# Substitutions in an antibody Fv against a FeoA-like domain

The starting design is an antibody Fv, a paired heavy and light variable domain, modelled against a ferrous iron transporter FeoA-like domain-containing protein from Acidobacteriota. Every structure and every effect on binding described here comes from computation, not from experiment.

Target sequence: MALSQLEIGKVGVVSTLDLPDDVQHHLMHMGFVPEARVIALRRAPAGDPTVYAIDGLEIALRRDTACSIHIRRASDDLEGQP

Starting design: VH: QVQLVQSGAEVKKPGSSVKVSCKASGGSISVDFYSWVRQAPGQGLEWMGWIVAGVNYKNYAQKFQGRVIITADESSNTAYMELNSLKSEDTAVYYCAKLESDDDDDDGYDYPIALGIWGQGTMVTVSS VL: DIVLTQTPLSLPVSLGDQASISCRSSQSLVDSDGILYLHWYLQKPGQSPKLLIYKVSNRASGVPDRFSGSGSGTDFTLKISRVEAEDLGVYFCSQTDVDLRITFGAGTKLELK

Residues are numbered sequentially along each chain, not by an antibody numbering scheme.

The heavy chain makes most of the contact. In CDR-H1, heavy F33 rests on target G9 and I39, while heavy S28 and V31 reach toward target L78. In CDR-H2, heavy V52 and V55 cover the target strand around I39, and heavy Y57 lies across target L41, A53 and E58. Heavy E74, in the framework, forms a salt bridge with target R37. The acidic CDR-H3 runs along target E7, I8 and G9, with heavy D104 near the like charge of target E7. Light S32 meets target P45, and light D99 pairs with target R42.

## Candidate 1: heavy V31→N and G54→A

Heavy V31 sits against target A74 and L78, and heavy G54 only grazes target R37. In the variant carrying both substitutions, the predicted hold on the target is much stronger, and it becomes the best design so far.

Heavy N31 now lies on target V11. Heavy A54 packs against target R37 and hydrogen-bonds to it through its own backbone, and heavy V55 gains a backbone-to-backbone hydrogen bond with target G56. Alanine is less flexible than glycine and may steady CDR-H2 in a shape that suits these bonds, but the credit cannot be divided between the substitutions.

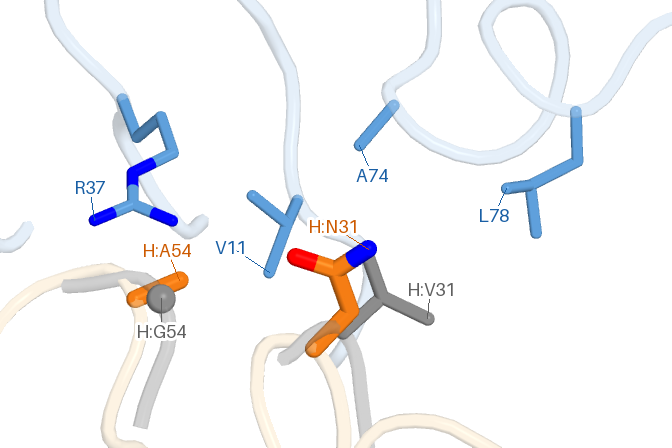
Heavy V31→N and G54→A with target V11, R37, A74 and L78, showing old side chains in gray, new ones in orange and target residues in blue. These views use one predicted model apiece and draw its polar contacts as dashes; some don't hold up in repeat predictions, and the text doesn't count them.

## Candidate 2: heavy S30→M

Heavy S30, in CDR-H1, makes only glancing contact with target R37. S30→M leaves the Fv a weaker predicted binder than the best design so far, and serine stays.

Methionine touches target R37 no more than serine does, and the salt bridge between heavy E74 and that arginine disappears. The longer, nonpolar side chain probably disturbs the charge pair without adding useful packing.

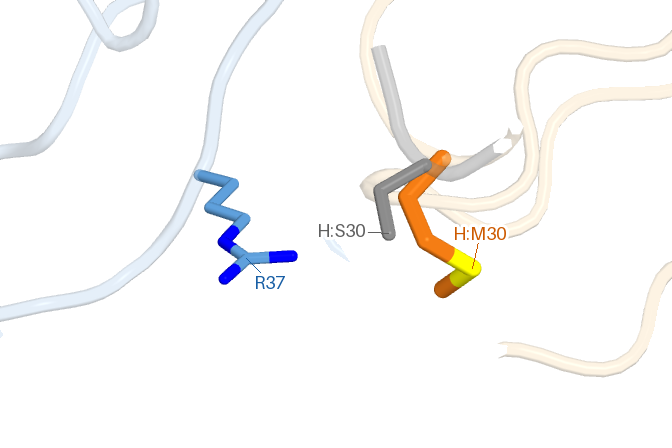
Heavy S30→M beside target R37.

## Candidate 3: heavy Y111→L and P112→T

In CDR-H3, heavy Y111 rests on target I8 and heavy P112 on target G9. With both replaced, binding is expected to stay about level with the best design so far, so neither substitution is kept.

Heavy L111 contacts target G9, heavy T112 finds no lasting partner, and heavy S101 gains a hydrogen bond to target K10. The loop appears to trade one set of modest contacts for another.

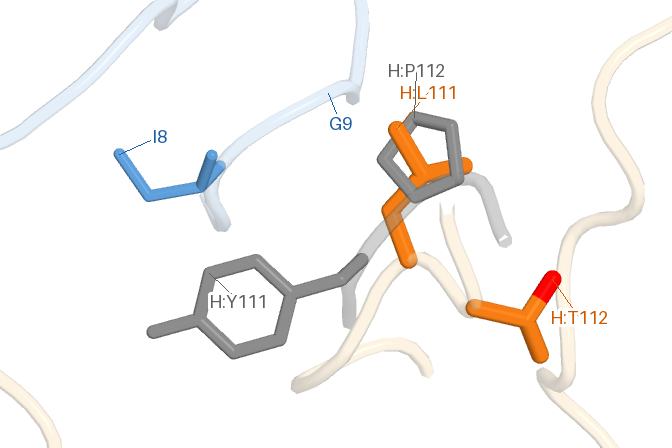
Heavy Y111→L and P112→T with target I8 and G9.

## Candidate 4: heavy N31→A and F33→Y

Heavy N31 lies on target V11, and heavy F33 covers target G9 and I39. When alanine and tyrosine go into these positions, predicted affinity falls sharply, and the pair is discarded.

The variant has no reliable placement on the target, so its contacts cannot be read. Tyrosine may push a hydroxyl into a nonpolar patch, or alanine may be too short to support CDR-H1 against target V11. Either or both could be responsible.

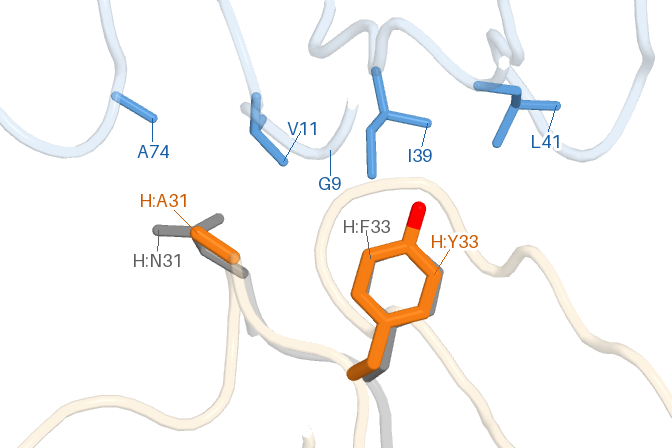
Heavy N31→A and F33→Y with target G9, V11, I39, L41 and A74.

## Candidate 5: heavy Y109→R and P112→I

In the best design so far, heavy Y109 just brushes target R43, and heavy P112 sits on target G9. Against the target, the double variant is predicted to perform about on par with that design, and it is not carried forward.

Neither new side chain keeps a steady contact, although the hydrogen bond from heavy S101 to target K10 appears again. Either the lost contacts are worth little or that bond offsets them.

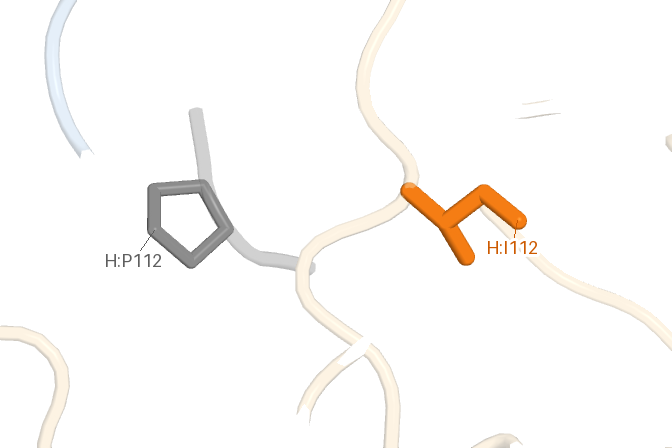
Heavy P112→I, with the old binder laid onto the new pose and no target residue near enough to draw.

## Candidate 6: heavy D105→P and Y111→F

Heavy D105, in the acidic stretch of CDR-H3, has no regular partner on the target, while heavy Y111 leans on target I8. With proline and phenylalanine in their places, modelled binding holds roughly steady, and the best design so far is unchanged.

Heavy P105 also stays clear of the target, and heavy F111 only skims target I8 and G9. This suggests that neither the charge at heavy 105 nor the tyrosine hydroxyl is essential.

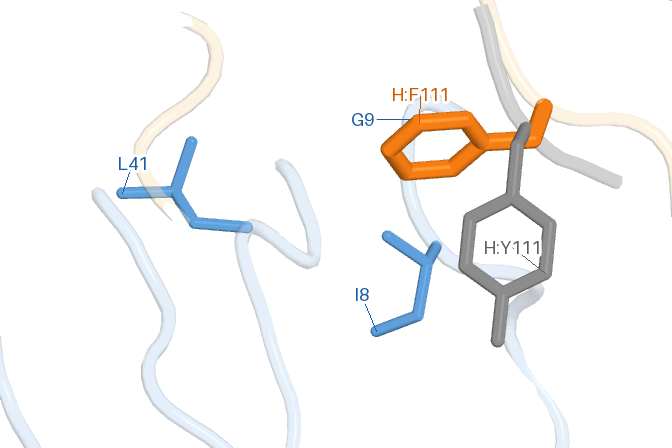
Heavy Y111→F with target I8, G9 and L41.

## Candidate 7: heavy Y109→M

Heavy Y109, with its faint contact to target R43, is here replaced alone. In the Y109→M variant, the predicted hold on the target is essentially unchanged, and the substitution is not kept.

Methionine makes no persistent contact. The aromatic ring therefore seems to contribute little, and a flexible nonpolar chain offers nothing more near a charged arginine.

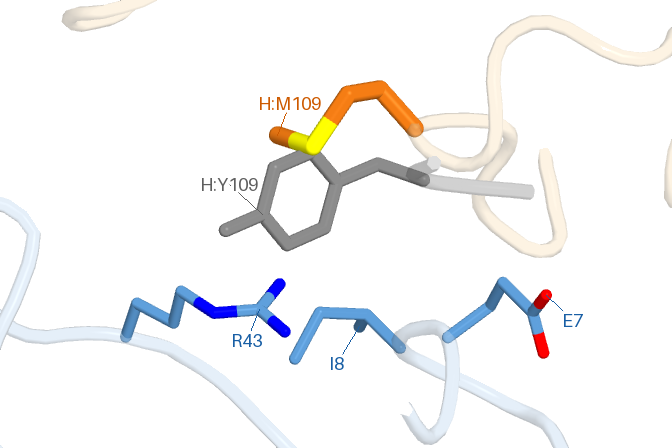
Heavy Y109→M with target E7, I8 and R43.

## Candidate 8: heavy D110→Y

In the best design so far, heavy D110 lies against target E7 and K10 and forms a salt bridge with the lysine. D110→Y leaves the Fv about an equally good binder by prediction, so aspartate remains.

Tyrosine gives up the salt bridge and settles on target G9 and K10. A ring lying along the lysine's hydrocarbon stem may be worth about as much as the charge pair it replaces.

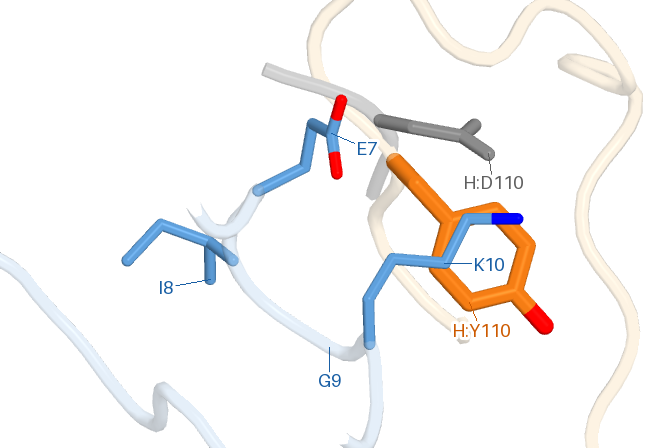
Heavy D110→Y with target E7, I8, G9 and K10.

## Candidate 9: heavy Y109→D and Y111→R

Heavy Y109 is at the edge of target R43, and heavy Y111 is on target I8. Once both become charged residues, binding is expected to increase, and this variant is the new best design so far.

Heavy D109 packs on target I8 and forms a salt bridge with target R43. Heavy R111 retains the contact with target I8, and heavy A54 picks up target V11. Charge complementarity is a plausible reason, since arginine and methionine at heavy 109 make no such pair and bring no predicted gain. However, aspartate is not tested alone, and heavy R111 may also help by offsetting the loop's negative charge.

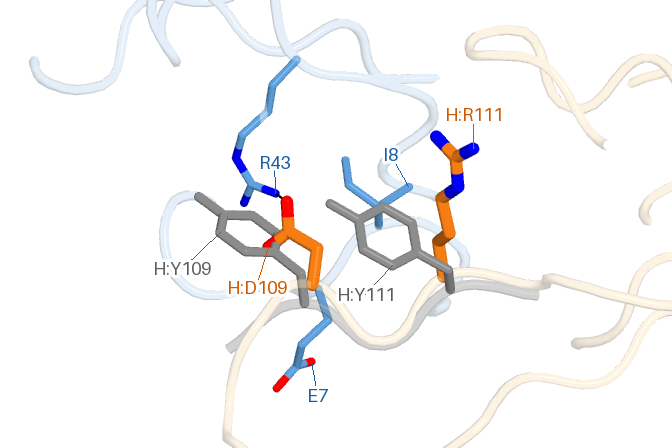
Heavy Y109→D and Y111→R with target E7, I8 and R43.

## Candidate 10: heavy Y57→A

Heavy Y57, in CDR-H2, spreads over target L41, A53 and E58 and hydrogen-bonds to the glutamate. When it is cut back to alanine, predicted affinity rises, and the substitution is carried forward.

Heavy A57 has only a light touch on target A53, so the contacts do not explain the gain. One possibility is that the bulky ring hinders the neighbouring loops from seating well. A residue with extensive contact is not necessarily helping.

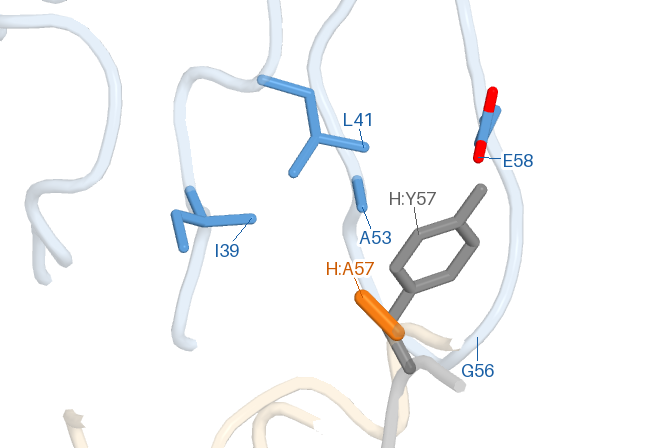
Heavy Y57→A with target I39, L41, A53, G56 and E58.

## Candidate 11: heavy G108→R

Heavy G108, in CDR-H3, is in marginal contact with target E7. Against the target, G108→R is computed to perform much like the best design so far, and glycine stays.

Arginine could in principle pair with the glutamate, but it only grazes it and forms no salt bridge. Light D99 also loses its packing against target R42. An opposite charge nearby seems to offer little unless the loop holds it in position.

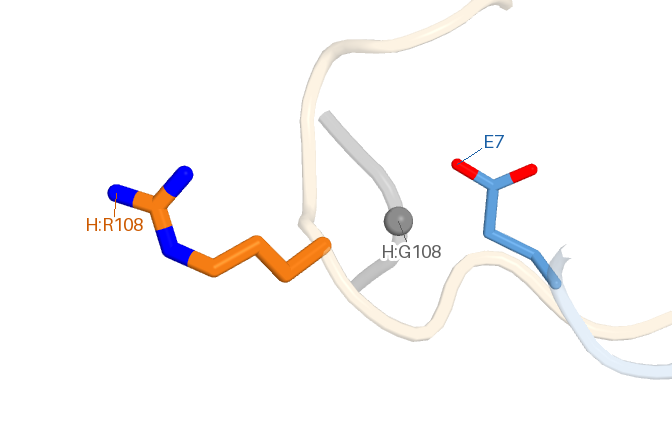
Heavy G108→R beside target E7.

## Candidate 12: light L100→H

Light L100, in CDR-L3, scarcely reaches target L41. With histidine in its place, modelled binding rises, and the variant becomes the best design so far.

Light H100 hydrogen-bonds to the backbone of target L41, which a leucine side chain cannot do. That bond is the likely source of the gain: even a hydrophobic target residue can offer a polar partner through its main chain.

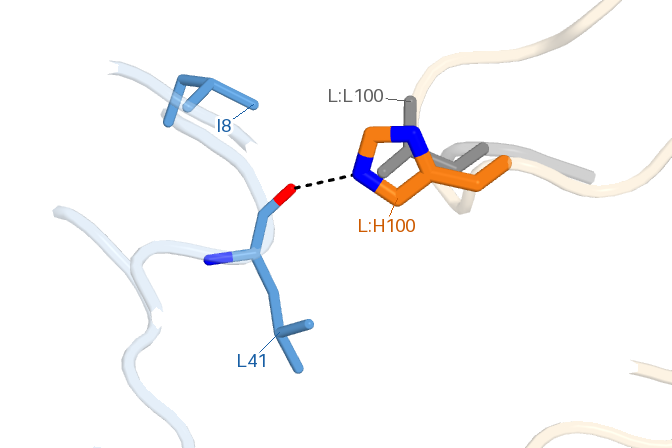
Light L100→H with target I8 and L41.

## Candidate 13: heavy F33→M and S101→P

Heavy F33 now covers target G9, I39 and L41, while heavy S101 lightly touches target K10. In the variant with methionine and proline, the predicted hold on the target is weaker, and both are dropped.

Heavy M33 keeps no steady contact, and heavy P101 remains at the fringe of target K10. Salt bridges absent from the best design so far return, from heavy D109 to target R43 and from heavy D110 to target K10, yet they do not compensate. Loss of the ring's packing is a likely cause, though proline may also strain CDR-H3.

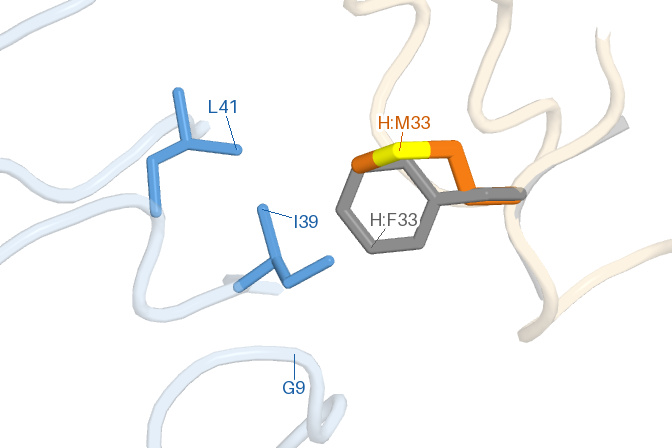
Heavy F33→M with target G9, I39 and L41.

## Candidate 14: heavy F33→D and light D99→S

Heavy F33 sits on the nonpolar patch of target G9, I39 and L41, and light D99 packs against target R42 in a salt bridge. Replacing both leaves the Fv a far weaker predicted binder, and neither substitution is kept.

No dependable binding arrangement emerges. Aspartate would put a charge on a hydrophobic surface, and serine cannot form the salt bridge. Both are plausible costs, and this candidate does not separate them.

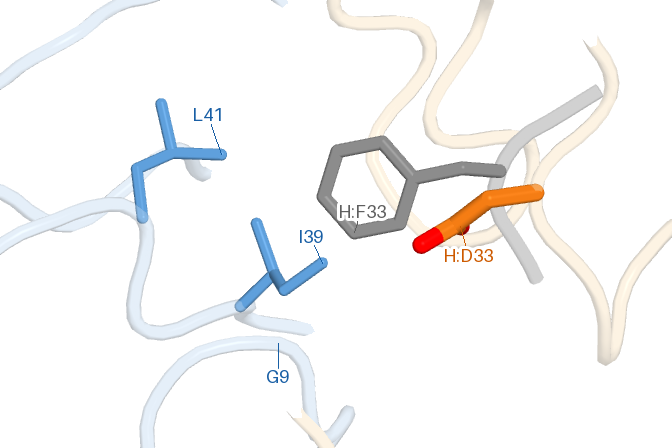
Heavy F33→D with target G9, I39 and L41, the variant laid onto the earlier design's pose.

## Candidate 15: heavy D109→H and P112→V

In the best design so far, heavy D109 sits near the like charge of target E7, and heavy P112 rests on target G9. With histidine and valine there, binding is expected to stay about level, so the pair is not adopted.

Neither new residue holds a contact. Relief of charge repulsion may balance the lost packing, or both may be minor. The result also cautions against crediting heavy D109 alone for the gain in candidate 9.

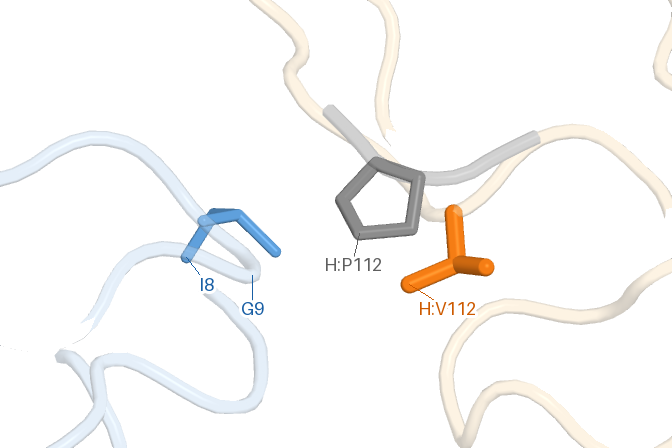
Heavy P112→V with target I8 and G9.

## The final design

The best design overall is candidate 12, which carries heavy V31→N, G54→A, Y57→A, Y109→D and Y111→R together with light L100→H. It is predicted to bind far better than the starting design, and its modelled interface is confident.

Final design: VH: QVQLVQSGAEVKKPGSSVKVSCKASGGSISNDFYSWVRQAPGQGLEWMGWIVAAVNAKNYAQKFQGRVIITADESSNTAYMELNSLKSEDTAVYYCAKLESDDDDDDGDDRPIALGIWGQGTMVTVSS VL: DIVLTQTPLSLPVSLGDQASISCRSSQSLVDSDGILYLHWYLQKPGQSPKLLIYKVSNRASGVPDRFSGSGSGTDFTLKISRVEAEDLGVYFCSQTDVDHRITFGAGTKLELK

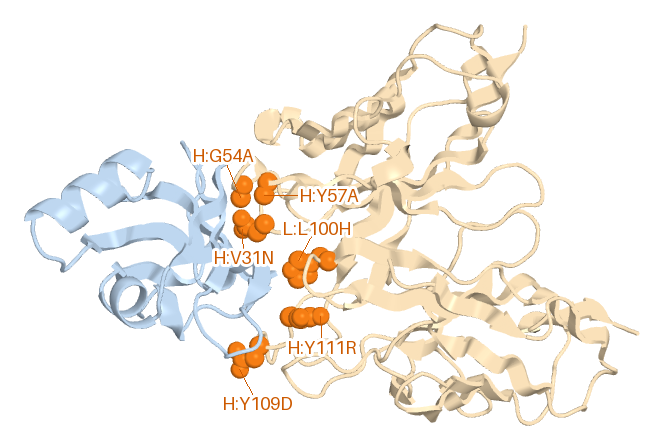
The whole final complex, with the target in pale blue, the binder in pale orange and the side chains that differ from the start as orange spheres.

## What this target wants from a binder

The predictions favor nonpolar cover for target G9, I39 and L41, supplied by phenylalanine at heavy 33 and valines at heavy 52 and 55. Every variant that replaces heavy F33 is predicted to bind worse, although each also carries a second substitution. Around this patch, the favored pattern is asparagine at heavy 31 with alanine at heavy 54, and a small residue in place of tyrosine at heavy 57.

The predictions also favor well-placed polar contacts: the heavy A54 and V55 backbones bonding to target R37 and G56, and histidine at light 100 bonding to the backbone of target L41. Acidic residues at heavy 74 and light 99 pair with target R37 and R42 and appear worth preserving.

CDR-H3 is more tolerant, with most substitutions from heavy 105 to 112 making little predicted difference. Aspartate at heavy 109 with arginine at heavy 111 is favored as a pair, though the salt bridge to target R43 is absent from the final model. The changes to avoid, as the predictions stand, are a long nonpolar side chain such as methionine at heavy 30, restored bulk at heavy 57, and giving up the phenylalanine at heavy 33.